# An antibody Fv against an archaeal Lrp/AsnC regulator

The starting design is an antibody Fv that sits across a helix, a loop and a neighboring strand of its target, an Lrp/AsnC family transcriptional regulator from a Candidatus Bathyarchaeota archaeon. Every structure and every effect on binding reported here is a computational prediction, not an experimental measurement.

Target sequence (possibly one domain of the protein): MVHAFILVKSAPGKDKAVEGEVSKVKGVKETHPVTGPYDLVAIVEVSELKEIGNLVREKIRVIDGVIETLTLICVSC

Starting design: VH: QVQLVESGGGVVQPGRSLRLSCAASGFTFSDYYMHWVRQAPGKGLEWVALIQLLSGRAYYSDSVKGRFTISRDNSKNTLYLQLKSLRPDDTAVYYCVGEPADIDSPLEYHWGQGTLVTVSS VL: DIQMTQSPSSLSASIGDRVTITCRASRHINDNLNWYQHKPGRAPKLLIYEASNLQAGVPSRFSGSGSGTDFTFTISSLQPEDFATYYCQQDKALPLAFGGGTKVDIK

A model of the two together, with the target as the first chain:
């Protein structure tokens, strides 16, 4: 299993809606609102590394209100 | 062999509290998002709450937010719903529902048989 | 929040009839729509997931179609065991939402 943390930045006024959609993306185990330059952290677990890229591009970045994502691959989980 | 069994329902007066439990077996409980769904008499299904896997982060419908608390104990394979400040319109059958979180698992929601909560004078 | 509008609220049909039920989502939900059958005193049963995929063990007379905002559930030839209430449910976003249900009664 590959573990990753996807940092998500939301457009103004979209934080709750983005969290609600990201929380339903298959492979996302948990979501947490955070402080700092990003608004949400998604904890992701998938079978293969390439599935992270597909999940981010095809499932997260397409969500209305997502401005930016940053993918952090866990090297020791 | 997958089984979800709700308990803790009963008849209570408005303003009182109840705690519902759901015992899970036949699957890896900690790999499932857990939900409560209810059905009032003569009405449709209404989603109530969800609890996630790791931190126990919870989400609620507006109709119960601030009054109900969902929780889970993965070591006991048990889901809970604490119902506070009960109103007559909380009268319903409450179902425990499991949703697989693993991307490789078949999409299959597991449902319990429900427990009845009646809130009346 | 996403609202689900299901129609009709009830219908009467005979064994052998084709039954069609529709759901409309208040915004685009891709194919994130499930269909359930619910009989009194029983747990709801998932029939169709991701708009059109038949759950294992569900008879092929049940089908689903649609994407985006408009979805259709069909029973091709109604059987005695199909008299029940049917619900659509979106799982695109929290909070989850069900349609109001369609009660299918014997004519």
């Amino acid at each position: 299993m590959v573990h990753a943390f996807i940092l998500v930045k939301s457009a103004p006024g979209k934080d709750k809606a983005v969290e609600g959609e990201v929380s339903k993306v298959k492979g996302v185990k948990e979501t947490h609102p955070v402080t700092g330059p990003y608004d949400l952290v998604a904890i992701v677990e998938v079978s293969e590394l390439k599935e992270i890229g597909n999940l981010v591009r095809e499932k997260i970045r397409v969500i209305d209100g997502v401005i930016e994502t940053l993918t952090l691959i866990c090297v020791s989980c | 062999q997958v089984q979800l069994v709700e308990s803790g329902g009963g008849v209570v007066q408005p303003g009182r509290s109840l705690r519902l439990s759901c015992a899970a077996s036949g699957f890896t409980f900690s790999d499932y998002y857990m939900h409560w769904v209810r059905q009032a008499p003569g009405k449709g299904l209404e989603w109530v709450a969800l609890i996630q896997l790791l931190s126990g982060r919870a989400y609620y419908s507006d109709s119960v937010k601030g009054r109900f608390t969902i929780s889970r104990d993965n070591s006991k394979n048990t889901l809970y719903l604490q119902l506070k400040s009960l109103r007559p319109d909380d009268t319903a059958v409450y179902y425990c529902v499991g949703e697989p979180a693993d991307i490789d698992s078949p999409l299959e929601y597991h449902w319990g048989q429900g427990t009845l909560v009646t809130v009346s004078s | 929040d996403i609202q689900m509008t299901q129609s009709p609220s009830s219908l009467s049909a005979s064994i052998g009839d084709r039954v069609t039920i529709t759901c409309r989502a208040s915004r685009h939900i891709n194919d994130n729509l499930n269909w359930y059958q619910h009989k009194p005193g029983r747990a709801p049963k998932l029939l169709i997931y991701e708009a059109s995929n038949l759950q294992a063990g569900v008879p092929s007379r049940f089908s689903g179609s649609g994407s985006g905002t408009d979805f259709t559930f069909t029973i091709s030839s109604l059987q005695p065991e199909d008299f029940a209430t049917y619900y659509c449910q979106q799982d695109k976003a929290l909070p989850l939402a069900f349609g109001g249900g369609t009660k299918v009664d014997i004519k």

Binder residues carry H: or L: for the heavy or light chain, and target residues have no prefix. Numbering is sequential along each chain.

CDR-H2 follows the strand from K29 to P33, with H:R57 and H:Y59 reaching over to E19 on the helix. CDR-L3 lies against that helix at G20, E21, S23 and K24, and L:R27 of CDR-L1 also pairs with E21. CDR-H3 meets K24, K26 and S47, while H:Y33 of CDR-H1 hydrogen-bonds to the V28 backbone.

Each step modifies the best design so far, called the reference, and is compared with it. Substitutions carry forward only when the step is favored.

## CDR-H2 near E19 and the CDR3 loops

Step 1, H:R57Q, leaves the calculated result about the same. The arginine forms a salt bridge with E19 and rests against P33, whereas glutamine only grazes this patch. H:Q52 gains a hydrogen bond to T31, which may help offset the lost charge pair.

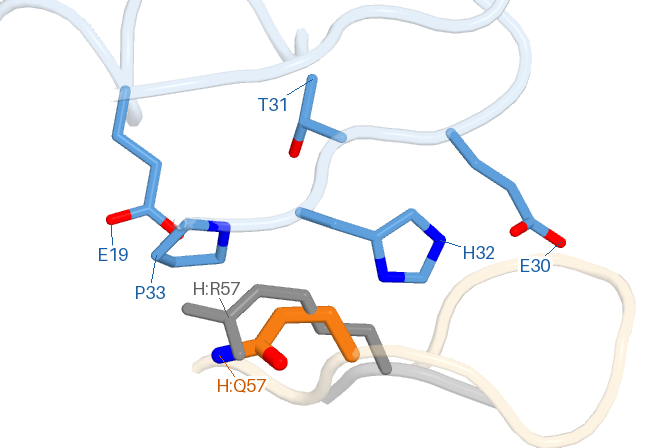
H:R57Q near target E19, E30, T31, H32 and P33, with the old side chain in gray, the new one in orange and target residues in blue. In every panel, a dashed line is a polar contact in that particular model; some don't hold up in repeat predictions, and the text doesn't count them.

In step 2, the calculation is essentially indifferent to H:S105T. Neither serine nor threonine keeps a steady contact with the target from this CDR-H3 position, so the extra methyl group probably has nothing to act on.

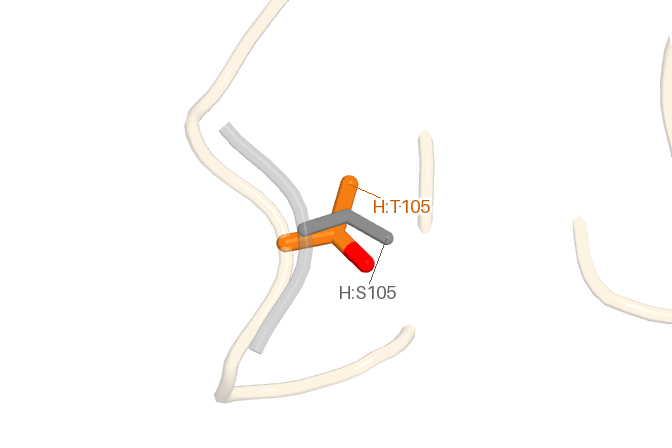
H:S105T, with no target residue close enough to draw.

Step 3 combines H:I103L with L:K92E and is strongly disfavored. In the reference, H:I103 leans on K26 and L:K92 forms a salt bridge with E21. The variant cannot be placed reliably on the target. Repulsion between the new glutamate and E21 is a plausible cause, but the effects of the two substitutions cannot be separated.

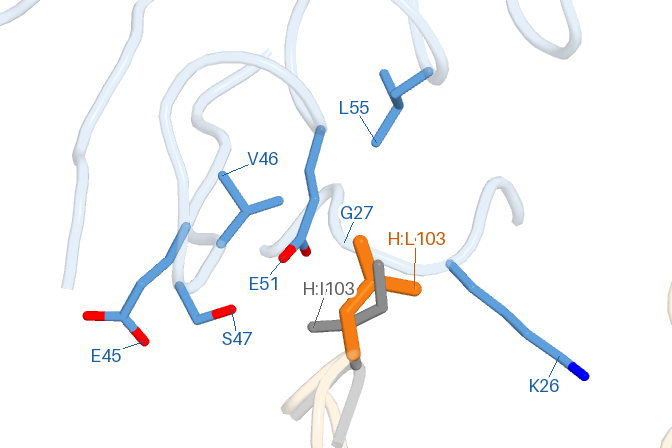
H:I103L near target K26, G27, V46, S47, E51 and L55.

In step 4, H:R57L is strongly disfavored by the calculation. With leucine in place of the arginine that pairs with E19 and touches P33, the model finds no dependable binding arrangement. Since uncharged glutamine is tolerated, the likely problem is a wholly nonpolar side chain in polar surroundings.

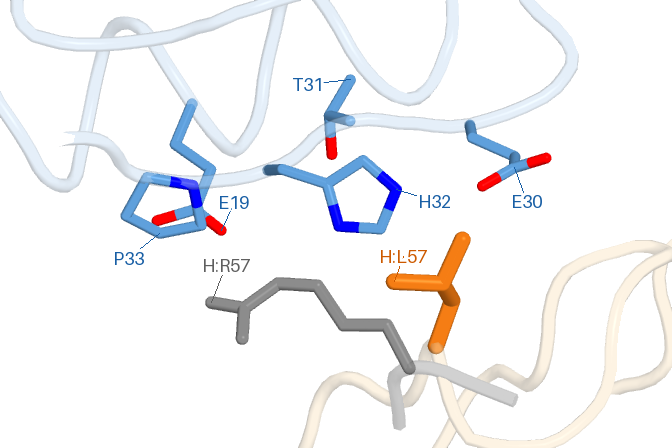
H:R57L beside target E19 and residues E30 to P33.

Step 5, H:R57N, comes out roughly level with the reference. Like glutamine, asparagine gives up the E19 salt bridge and only brushes the target, while H:Q52 again gains a bond to T31. Polarity appears to matter more here than positive charge.

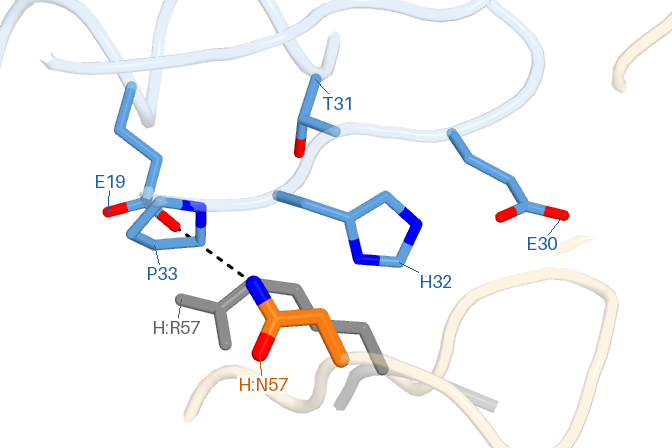
H:R57N with target E19, E30, T31, H32 and P33.

## The light chain on the helix

L:D91Y, in step 6, is disfavored by a wide margin. This CDR-L3 aspartate makes only glancing contact with K24, yet the tyrosine variant has no well-defined position on the target. The contacts alone do not explain so large an effect, though the ring may crowd the loop or the lost charge may have complemented K24.

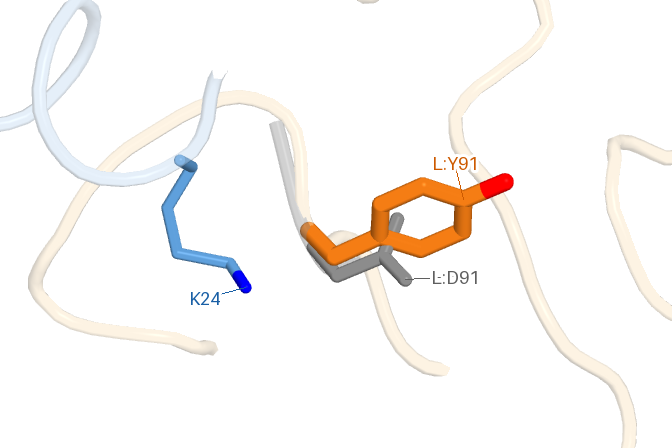
L:D91Y next to target K24.

Step 7 introduces L:L96Y, which the calculation strongly disfavors. The leucine lies against K24, and with tyrosine the modelled complex becomes uncertain. The space beside the lysine may be too tight for a longer, rigid side chain.

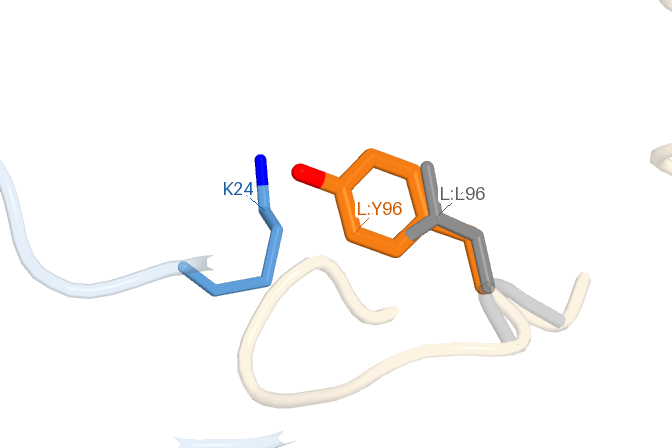
L:L96Y near target K24, with the variant laid onto the earlier design's pose.

In step 8, L:L94I is favored by the calculation and becomes the reference. Isoleucine keeps the backbone-to-backbone hydrogen bond with G20 and the packing against K24, but loses leucine's contact with S23. In CDR-H2, H:L53 gains a backbone bond with K29, H:L54 settles against K29, and the H:R57 backbone bonds to E30. The different branching may let the whole Fv seat more closely on the strand.

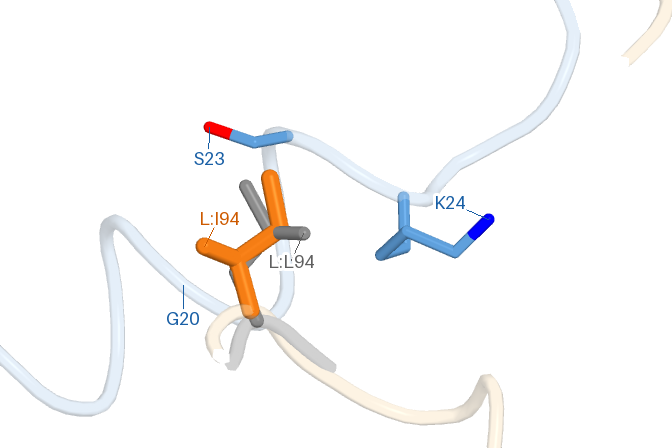
L:L94I against target G20, S23 and K24.

Step 9, L:R27Y, is heavily disfavored. The CDR-L1 arginine forms a salt bridge with E21 that tyrosine cannot make, and no trustworthy placement emerges for the variant. Together with step 3, this suggests that positive charge near E21 is useful.

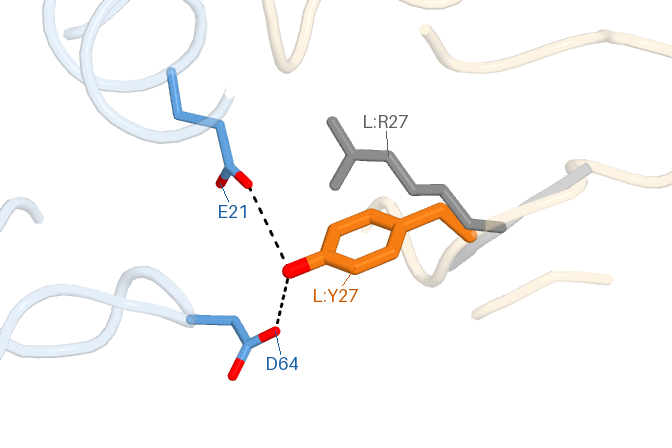
L:R27Y near target E21 and D64.

## Packing around K29, K24 and P33

Step 10 introduces H:Y33F, which the calculation favors, and the substitution is kept. Removing the hydroxyl ends the hydrogen bond to the V28 backbone, and the ring instead lies against K29. The H:A101 backbone switches its bond from G27 to K29, while the backbone bonds from H:L53 to K29 and from H:P100 to K26 disappear. Packing along the lysine's hydrocarbon stem may outweigh these losses.

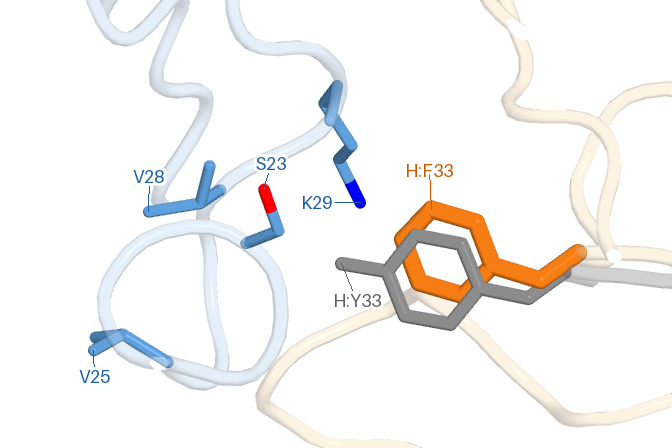
H:Y33F among target S23, V25, V28 and K29.

L:I94V is disfavored in step 11. Valine retains both the G20 backbone bond and the K24 contact, and a close approach between the like charges of H:K65 and K16 even goes away. The contacts therefore do not account for the result. The shorter side chain may simply fill the space less well.

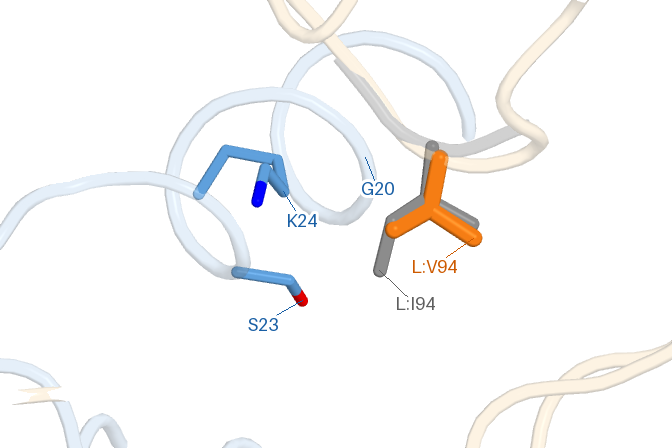
L:I94V against target G20, S23 and K24.

Step 12 applies H:R57L to the current reference, and the calculation strongly disfavors it. This time the complex can be modelled, and leucine merely skims E19, T31 and P33. Arginine's E19 salt bridge, its backbone bond to E30 and its packing against E30 and P33 are all gone. The amides tolerated earlier also make little contact, so leucine's lack of polarity remains the likelier explanation.

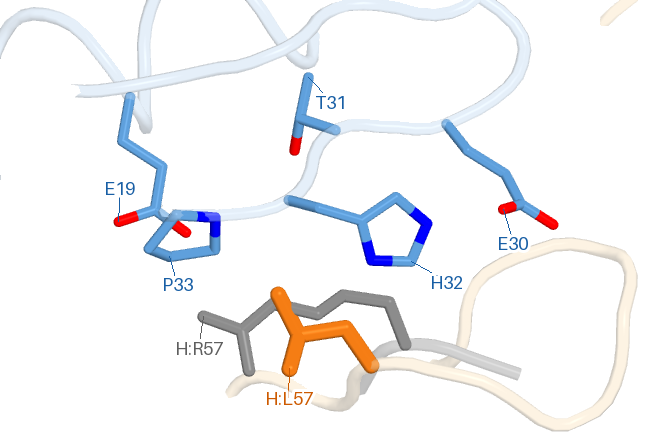
H:R57L with target E19, E30, T31, H32 and P33.

In step 13, H:L53Y is strongly disfavored. Tyrosine keeps leucine's packing against K29 and adds a backbone bond to it, but the surroundings shift. H:D31 pairs with K29 while coming close to the like-charged E45, H:L54 stops packing against E30, and the H:A101 backbone bond moves from K29 back to G27. The larger ring may force an unhelpful rearrangement, although these mixed changes do not clearly explain the size of the penalty.

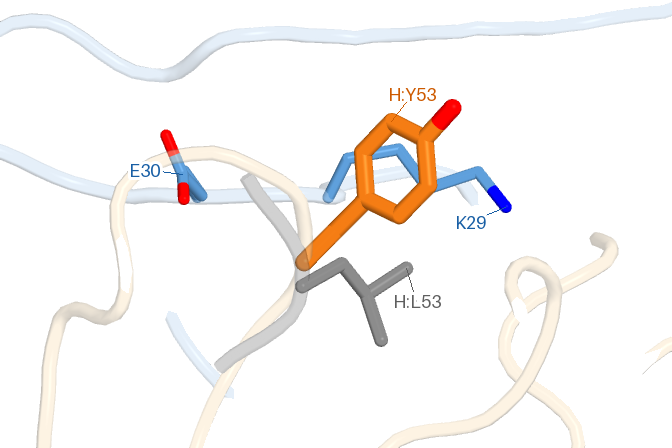
H:L53Y beside target K29 and E30.

## The heavy chain along K26 to E30 and around E45

Step 14, H:I103Y, is favored by the calculation and carries forward. Isoleucine touches K26 and G27. Tyrosine keeps both contacts and extends to V46 and E51, and the backbones of H:Y103 and H:S105 form hydrogen bonds to K26. This part of the site seems to have room for a ring, which may also steady CDR-H3 against the target loop.

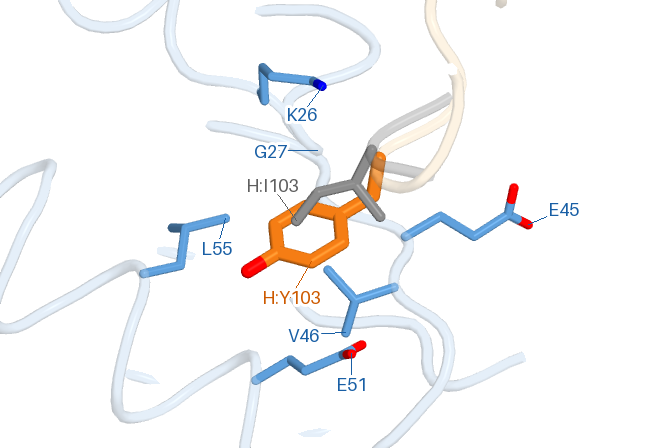
H:I103Y among target K26, G27, E45, V46, E51 and L55.

H:R57D and H:D104P, made together in step 15, are strongly disfavored. In the reference, H:R57 pairs with E19 and lies along E30, H32 and P33, while H:D104 hydrogen-bonds to S47 near the like-charged E51. The variant cannot be positioned with any confidence. Aspartate may be repelled by E19 and E30, and proline may distort CDR-H3, but neither can be blamed individually.

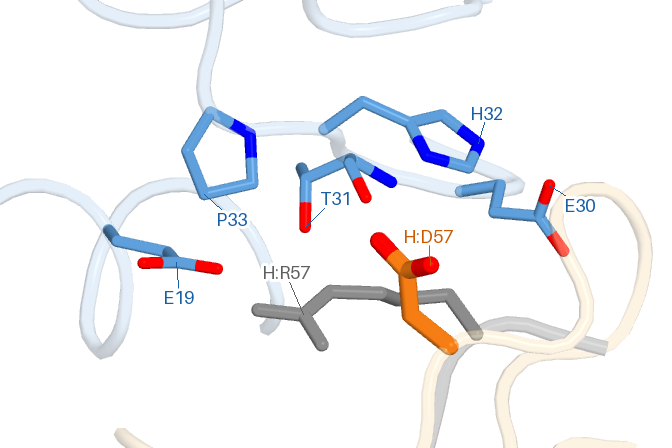
H:R57D near target E19 and residues E30 to P33, with the variant laid onto the earlier design's pose.

Step 16, H:Y32H, makes no appreciable difference to the calculation, so the reference stands. Unlike the neighboring H:F33, neither ring at this CDR-H1 position engages the target consistently, which probably explains the tolerance.

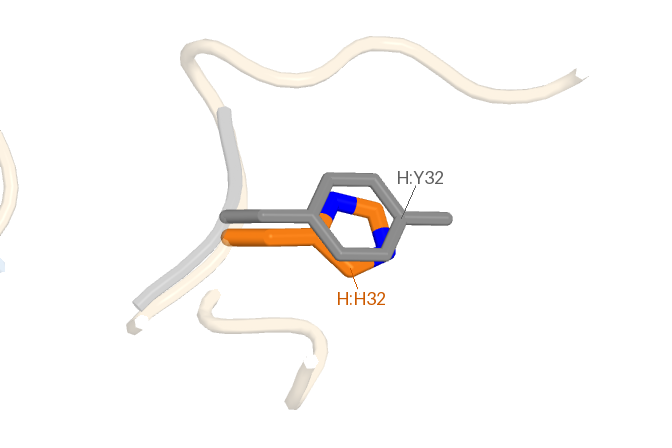
H:Y32H, with no target residue within drawing distance.

Step 17 pairs H:L54R with H:P100N; the calculation favors the combination, and both enter the reference. H:L54 rests against K29, E30 and I43 and bonds to E30 through its backbone. Arginine trades these contacts for salt bridges with E30 and E45. H:S55 loses its hydrogen bonds to E30 and H32, and L:I94 gains packing against G20. Neither H:P100 nor H:N100 holds a lasting target contact. A positive charge between two glutamates is an attractive explanation, but removing the proline could also relax CDR-H3, so the credit belongs to the pair.

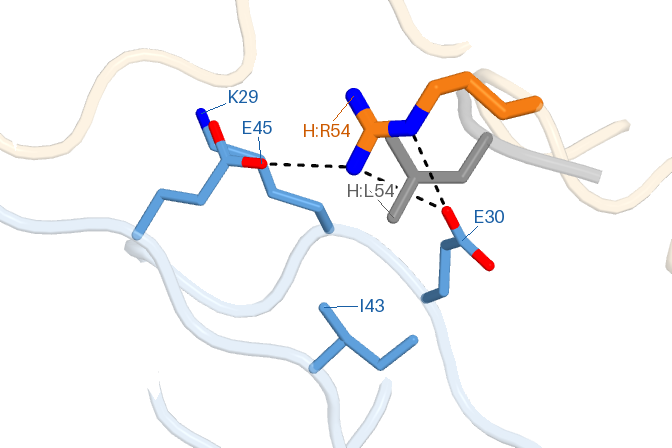
H:L54R with target K29, E30, I43 and E45.

In step 18, H:A101V is strongly favored by the calculation and is retained. Alanine simply rests against K29. Valine does so too, while its backbone hydrogen-bonds to K29 and to the G27 backbone. Further backbone bonds appear from H:L53 to K29, H:G56 to E30 and H:D102 to K26. The β-branched side chain may hold CDR-H3 in a shape that aligns both heavy-chain loops with the target.

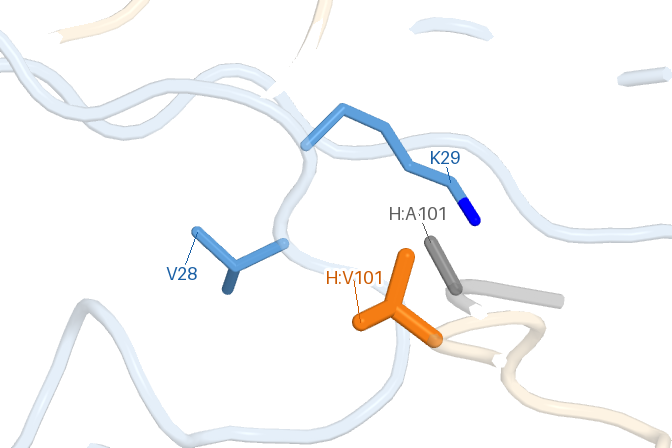
H:A101V beside target V28 and K29.

## The whole interface

The best design overall carries H:Y33F, H:L54R, H:P100N, H:A101V, H:I103Y and L:L94I. The calculation strongly favors it over the start, and its interface is predicted with confidence.

Final design: VH: QVQLVESGGGVVQPGRSLRLSCAASGFTFSDYFMHWVRQAPGKGLEWVALIQLRSGRAYYSDSVKGRFTISRDNSKNTLYLQLKSLRPDDTAVYYCVGENVDYDSPLEYHWGQGTLVTVSS VL: DIQMTQSPSSLSASIGDRVTITCRASRHINDNLNWYQHKPGRAPKLLIYEASNLQAGVPSRFSGSGSGTDFTFTISSLQPEDFATYYCQQDKAIPLAFGGGTKVDIK

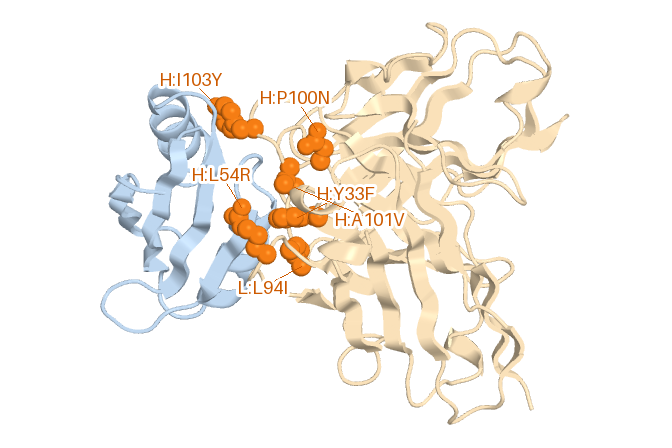
The final complex, with the target in pale blue, the binder in pale orange and the side chains that differ from the start as orange spheres.

The predictions favor a binder that lays nonpolar side chains along this target's lysines and meets its glutamates with positive or polar groups. Around K29, that means phenylalanine at H:33, leucine at H:53 and, for the largest predicted gain, valine at H:101 with its accompanying backbone bonds. Tyrosine at H:103 covers K26, V46, E51 and L55. K24 is served by isoleucine at L:94, leucine at L:96 and a salt bridge from H:E99.

Among the acidic residues, E30 and E45 pair with arginine at H:54, which is tested only alongside H:P100N. E19 takes a hydrogen bond from H:Y59 and a salt bridge from H:R57, where a neutral amide does about as well in the starting design. Near E21, the predictions support keeping L:K92 and L:R27, although only the lysine retains its salt bridge in the final model.

The changes predicted to hurt are leucine at H:57, valine in place of isoleucine at L:94, and tyrosine at H:53, L:27, L:91 or L:96. Acidic residues facing E19 or E21 also look best avoided, though that evidence comes only from paired substitutions.